Researcher: The starting design is a nanobody against an ACT domain-containing protein from Streptomyces.

Target sequence: MDHYIVSADLVPGNRSTSLRIMATLHSRNADIHEVSFRRRPAGTSVFSAVVCADPERLDHLVAALGRLVHVTGVTARRTPQVLRQP

Starting nanobody: QVQLQESGGGLVQPGGSLRLSCAASGFTSSIQNMRWYRQAPGEEREFVAFIYVKVGVTNYADSVKGRFTISRDNGKNTLYLQMNSLKPEDTAVYFCVAQGTSGEESWGQGTQVTVSS

Folding the sequences together gives this model.
Amino acid sequence: MDHYIVSADLVPGNRSTSLRIMATLHSRNADIHEVSFRRRPAGTSVFSAVVCADPERLDHLVAALGRLVHVTGVTARRTPQVLRQP
Amino acid sequence: QVQLQESGGGLVQPGGSLRLSCAASGFTSSIQNMRWYRQAPGEEREFVAFIYVKVGVTNYADSVKGRFTISRDNGKNTLYLQMNSLKPEDTAVYFCVAQGTSGEESWGQGTQVTVSS
């Protein structure tokens, strides 16, 4: 398993989409380490989460986020920190 | 960098169809998603459709769902927008957009679609 930053671009002016993103992450048992929300100029927004997942789970998560109302794009990238050891 | 070139725009009557193409070149291996946006005169740019390259998931604006289909040619880095049942309110300049791993966006110069009798 690796850490990934998953980001969803959102249309302007919609507060409920962040709740739907969190609900989607929760319902898919995403191992969430960080979340952030950033509003950009012109009112567009980016919701990002750092998750620990394997590649198949990451693909399913990205697909679920990409189907949400008001999501206009999704990116995912592996973080520089590869693994946490107990 | 990624360069994008749209084509396929034109004049069509209401109820007609058009297919837009967007050819991607340059560092295309970095592309994670591709999108269509449109902008009518005096309006803000509006999201139309999105595809996530790796898994092929798509999403659409409500105003075009069921009428437009986004797709991609695996072998040629070409994005398509099939537009059916066109309405006068679909008249706009349509832009192709590619987004890479770090969130960077590349935009085409746009192609005009005019739906008028």

How does it sit?

Modeller: All structures and outcomes here are computed, not measured. Numbering runs sequentially along each chain, not by an antibody scheme.

The nanobody covers a helix, loop and strand, hydrogen-bonding to the target's backbone: binder Q32 to A76, N33 to V74, R35 to T72, and N59 to G66, L68 and V71. Binder F47, F50, Y52, V55 and V57 supply packing, while R35 and K54 form salt bridges with target D9 and D59, respectively. Each candidate is built on the template, the best design so far.

Researcher: How does T to Y at binder position 101 change affinity?

Modeller: It is predicted to lower it sharply. Threonine in this CDR3 position rests against target R77; with tyrosine, no reliable binding arrangement emerges. The ring may be too bulky.

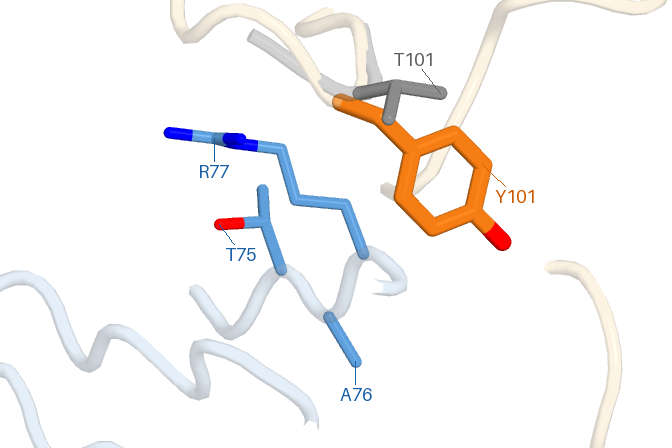
T to Y at position 101, overlaid on the template's pose near target T75, A76 and R77, with the old side chain gray, the new orange and target residues blue. Each close-up shows one of several predicted models, with close polar atoms joined by dashes; the text counts only contacts that most of the models share.

Researcher: Is R to L at position 35, with F to V at position 50, a help, a hindrance or neither?

Modeller: A major predicted hindrance. Leucine loses the salt bridge to target D9 and the bond to T72. Valine only grazes target T72, where phenylalanine covered G66, T72 and G73. The binder shifts, and its Y52 leaves target V62. Neither change can be blamed alone.

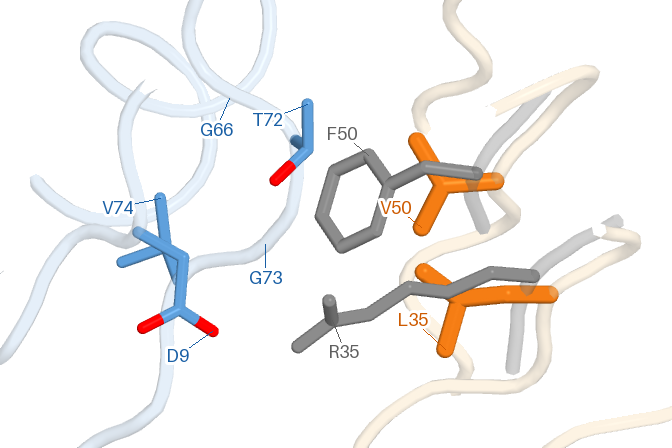
R to L at position 35 and F to V at position 50, with target D9, G66 and T72.

Researcher: Say what N to Q at position 59 does to the interaction.

Modeller: It loosens it greatly in the prediction, leaving the placement uncertain. Asparagine bonds to the backbone of target G66, L68 and V71. Glutamine keeps the amide, but its extra carbon probably spoils that geometry.

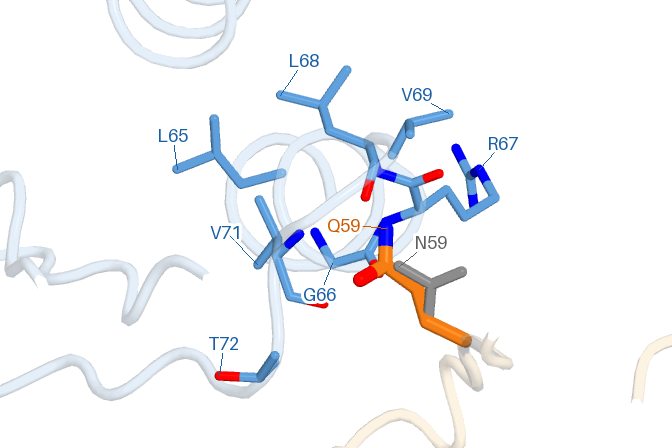
N to Q at position 59, overlaid on the template's pose near target G66, L68 and V71.

Researcher: With Q to R at position 99, does the binder hold on differently?

Modeller: Yes, its predicted hold is far weaker. The hydrogen bond to target D9 becomes a salt bridge and contact with T75 stays, but binder R35 loses its bond to target T72. Another arginine beside D9 may disturb the one already there.

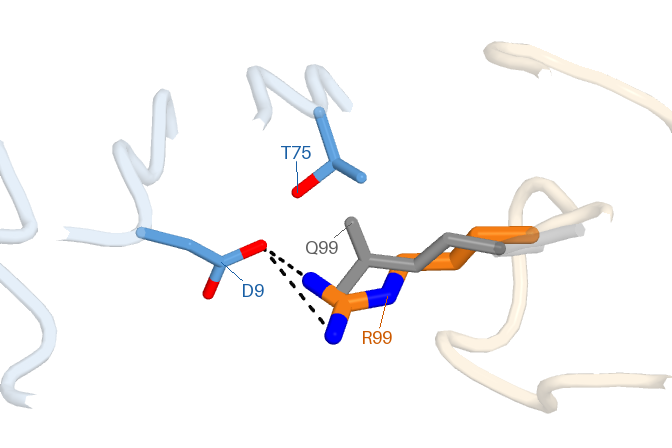
Q to R at position 99, with target D9 and T75.

Researcher: How does V to L at position 55 change affinity?

Modeller: It raises predicted affinity, and this becomes the template. Valine meets only target D59, whereas leucine also reaches V62 and A63. Covering more nonpolar helix surface plausibly helps, although binder K54 stops packing against target D59 and keeps just the salt bridge.

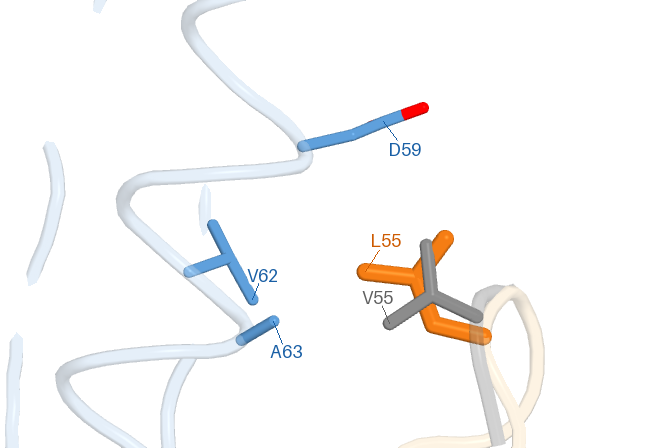
V to L at position 55, with target D59, V62 and A63.

Researcher: What is your verdict on S to T at position 102?

Modeller: Neither help nor hindrance, as modelled. Serine has no lasting contact and threonine merely brushes target R77. The template keeps serine.

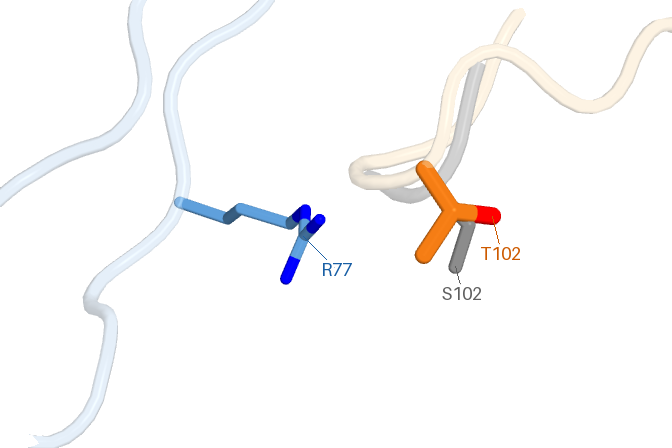
S to T at position 102, with target R77.

Researcher: Say what K to R at position 54 does.

Modeller: Nothing notable; the predicted interaction holds. Either positive side chain forms the salt bridge with target D59, so the charge may matter more than its shape. Lysine stays.

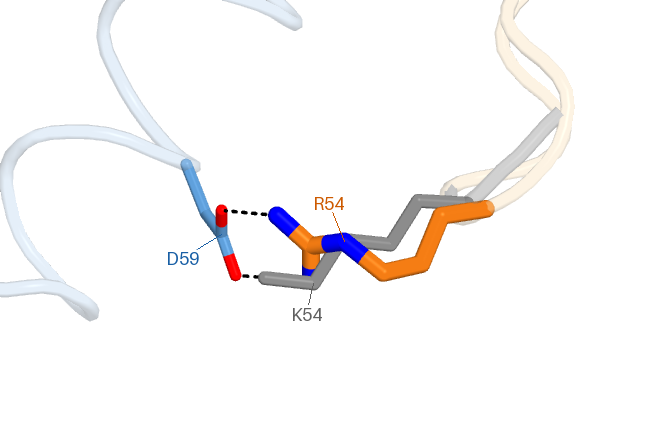
K to R at position 54, with target D59.

Researcher: With K to Y at position 54 and N to F at position 59, is the hold any different?

Modeller: Yes, it is expected to be far weaker, with no dependable placement. Tyrosine lacks the charge that paired with target D59, and phenylalanine's ring cannot replace asparagine's hydrogen bonds to the target backbone. Either loss could contribute.

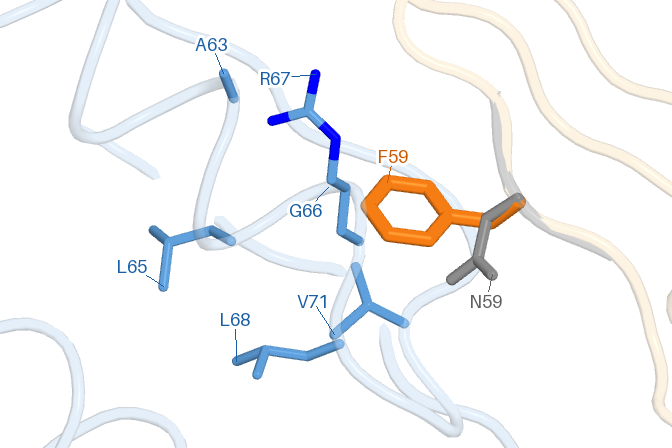
N to F at position 59, overlaid on the template's pose near target G66, R67, L68 and V71.

Researcher: How does N to H at position 33 affect affinity?

Modeller: Predicted affinity falls steeply, and the binding geometry becomes uncertain. Asparagine bonds to the backbone of target V74. Histidine can hydrogen-bond too, but its larger ring probably cannot do so from the same spot.

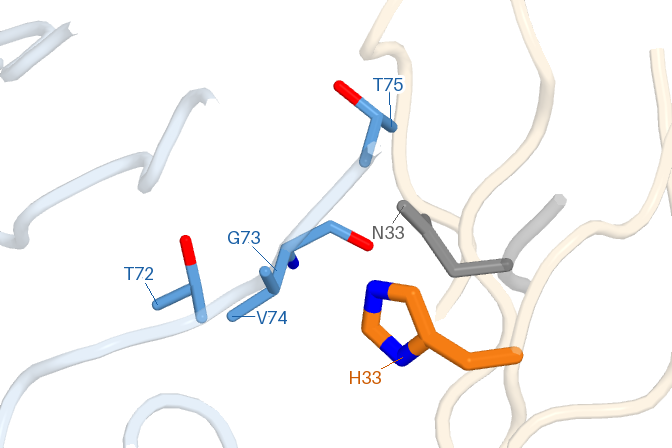
N to H at position 33, with target T72 through T75.

Researcher: Does Q to W at position 32 help, hinder or do neither?

Modeller: It greatly hinders predicted binding, and no convincing complex forms. Glutamine lies against target T75 and bonds to the backbone of A76. A rigid, bulky indole presumably cannot do both jobs.

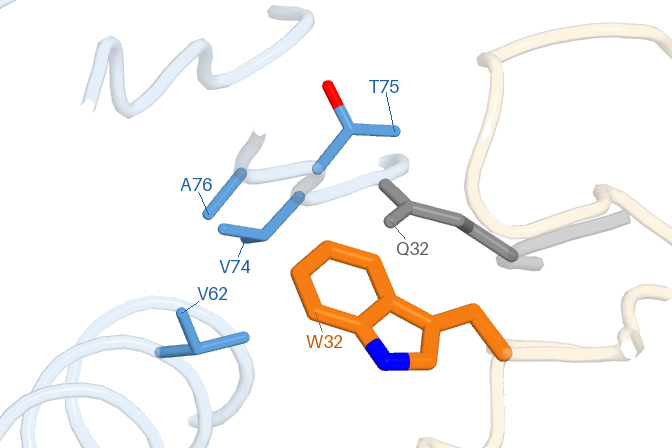
Q to W at position 32, with target V74, T75 and A76.

Researcher: And what does Q to E at position 32 do?

Modeller: It loosens the modelled interaction severely. Glutamate only skims target T75 and A76. Though similar in size to glutamine, it cannot donate a hydrogen bond, which may be what that backbone needs. Elsewhere, binder R35 and L55 lose packing against target T72 and V62, respectively, and binder Q99 loses its bond to target D9.

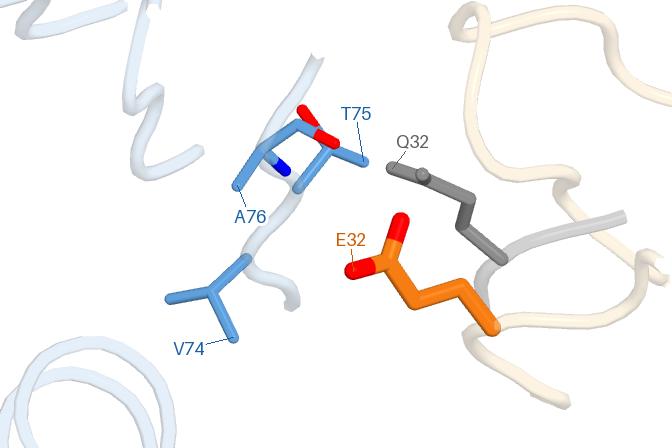
Q to E at position 32, with target V74, T75 and A76.

Researcher: If we swap in F to V at position 50 and Y to W at position 52, does the grip differ?

Modeller: Yes, the computed grip is much poorer, with no trustworthy orientation. The template's rings cover target V62, G66 and T72 through V74. Shrinking one side chain while enlarging the other may break that fit, but their effects cannot be separated.

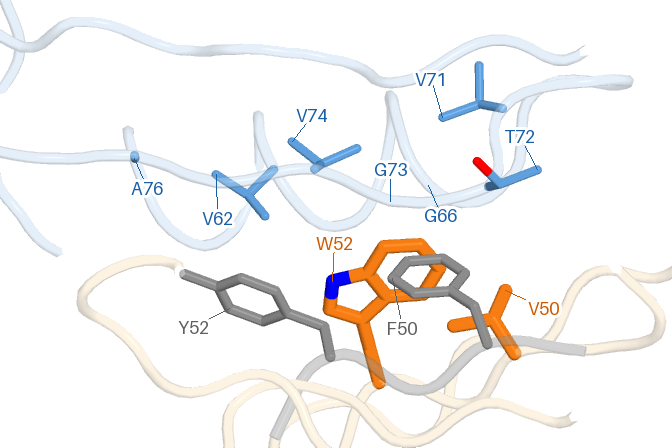
F to V at position 50 and Y to W at position 52, with target V62, G66 and V71 through V74.

Researcher: How do F to H at position 50 and T to Y at position 101 change affinity?

Modeller: They are predicted to lower it greatly, leaving the placement unresolved. Histidine puts a polar ring where phenylalanine lay across target G66 and the strand. But the tyrosine was already damaging alone, so histidine's own effect is unknown.

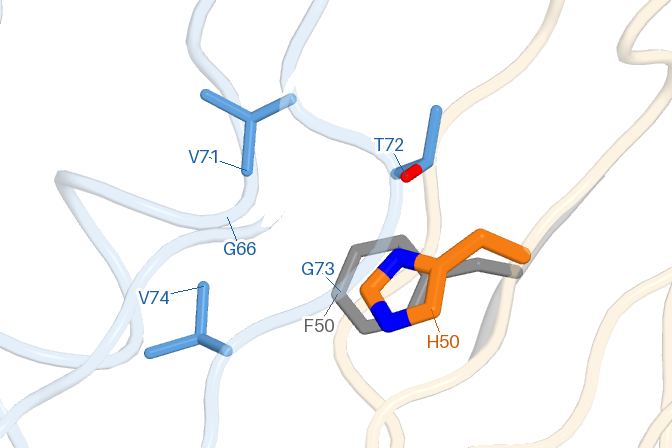
F to H at position 50, with target G66 and V71 through V74.

Researcher: Your verdict on T to A at position 101?

Modeller: A predicted help, so alanine joins L55 in the template. Both residues rest against target R77, so the contacts don't explain the gain. Given tyrosine's result, a small residue seems to suit this position.

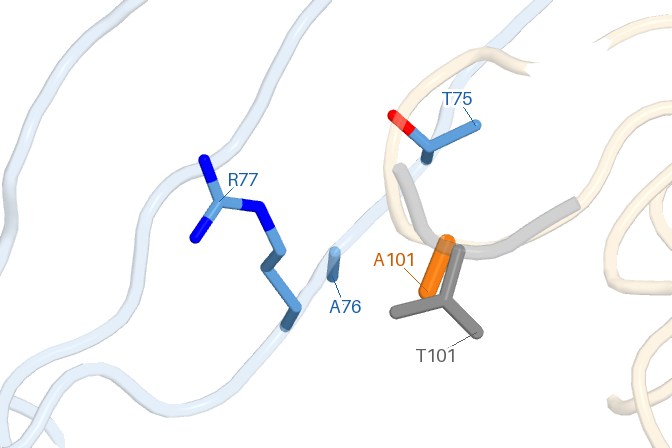
T to A at position 101, with target T75, A76 and R77.

Researcher: Say what G to Y at position 100 does to the interaction.

Modeller: Little, by the prediction, and the template stands. Like glycine, tyrosine makes only glancing contact with target T75, so the ring seems to add nothing to the interface.

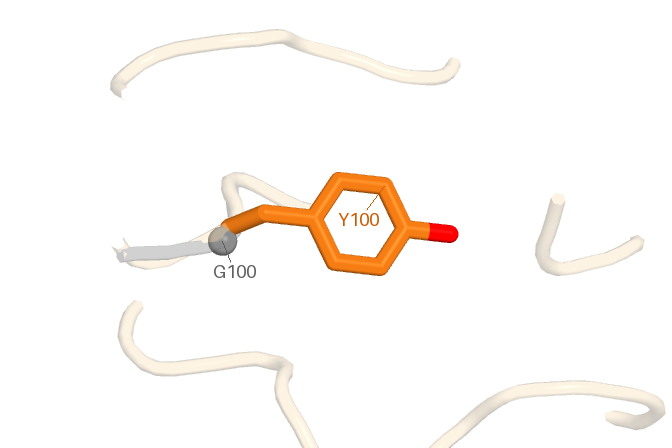
G to Y at position 100, with no target residue near enough to draw.

Researcher: Does G to R at position 100 alter the hold?

Modeller: Not really; the modelled hold is about the same, and glycine stays. Arginine also just grazes target T75 and gains no salt bridge. Side chains here may point away from the target.

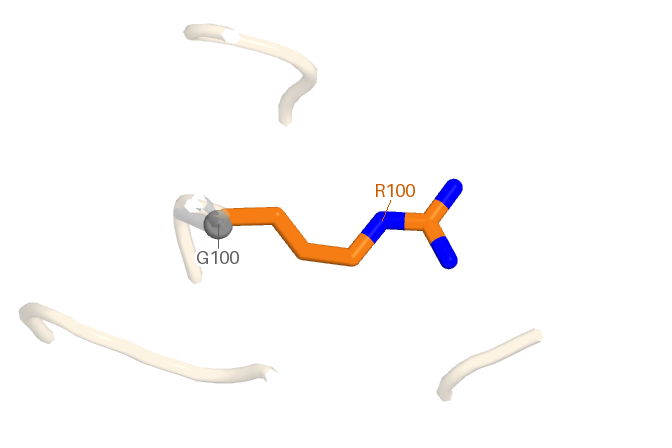
G to R at position 100, with no target residue near enough to draw.

Researcher: How do R to K at position 35 and S to T at position 102 change affinity?

Modeller: They raise predicted affinity, and both enter the template. Lysine keeps the salt bridge to target D9 and the backbone bond to T72, without arginine's packing there. Threonine settles against target R77, which serine only brushes in the preceding template. Binder A101 gains a backbone hydrogen bond to target T75, while binder L55 loses target V62 and A63. The threonine alone made little difference earlier, but that was before A101, so the credit stays with the pair.

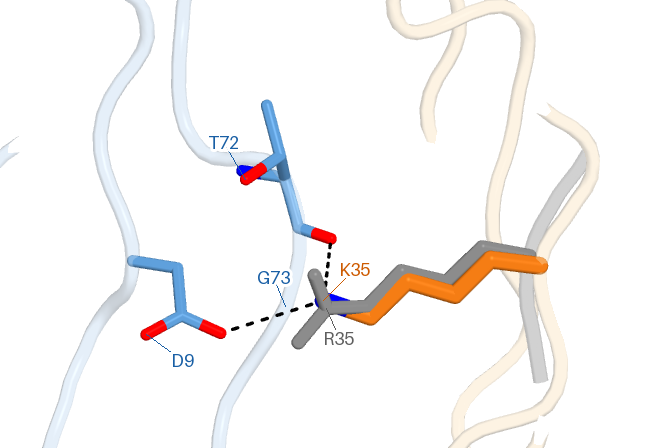
R to K at position 35, with target D9, T72 and G73.

Researcher: Is G to R at position 100, with A to G at position 101, a help, a hindrance or neither?

Modeller: Neither, in the prediction, so the template is unchanged. Position 100 still skims target T75. Binder G101 lacks alanine's backbone bond, only brushing target T75 and R77, and binder T102 loses its packing against R77. The contacts don't explain why those losses cost so little.

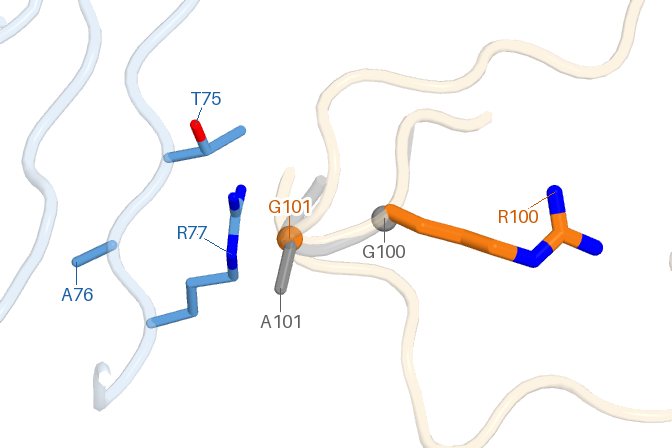
G to R at position 100 and A to G at position 101, with target T75, A76 and R77.

Researcher: Which design comes out best overall?

Modeller: The one combining R to K at position 35, V to L at position 55, T to A at position 101 and S to T at position 102. Its predicted binding is far better than the starting design's, and its interface is modelled with confidence.

Its sequence is: QVQLQESGGGLVQPGGSLRLSCAASGFTSSIQNMKWYRQAPGEEREFVAFIYVKLGVTNYADSVKGRFTISRDNGKNTLYLQMNSLKPEDTAVYFCVAQGATGEESWGQGTQVTVSS

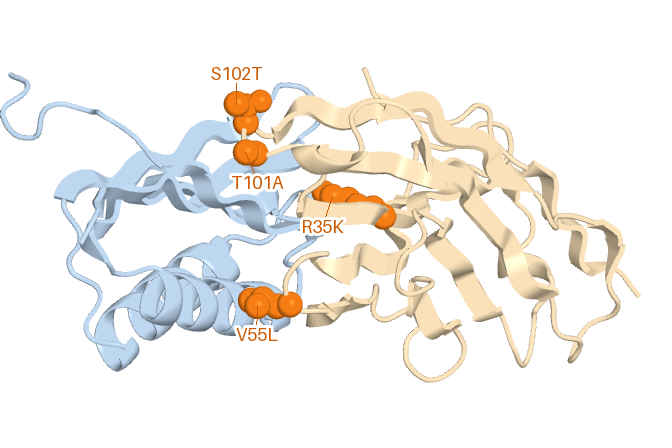
The whole final complex, target pale blue and binder pale orange, with side chains that differ from the start as orange spheres.

Researcher: What does this target want from a binder?

Modeller: The predictions favor amides that fit the target's backbone closely: binder Q32 and N33 along the strand, and N59 where the helix meets the loop. They favor positive charges opposite the target's aspartates, with binder K35, supported by neutral Q99, facing D9, and lysine or arginine at position 54 facing D59.

For packing, the favored binder keeps aromatic F47, F50 and Y52, with aliphatic L55 and V57 on the helix. In CDR3 it has a small residue at 101 and T102 against target R77, while position 100 tolerates large side chains without benefit.

The predictions argue against tyrosine at 101, arginine at 99 and replacing the backbone-binding amides, where even close relatives fare poorly at 32 and 59. Replacing F50 also looks risky, though that evidence comes only from paired changes.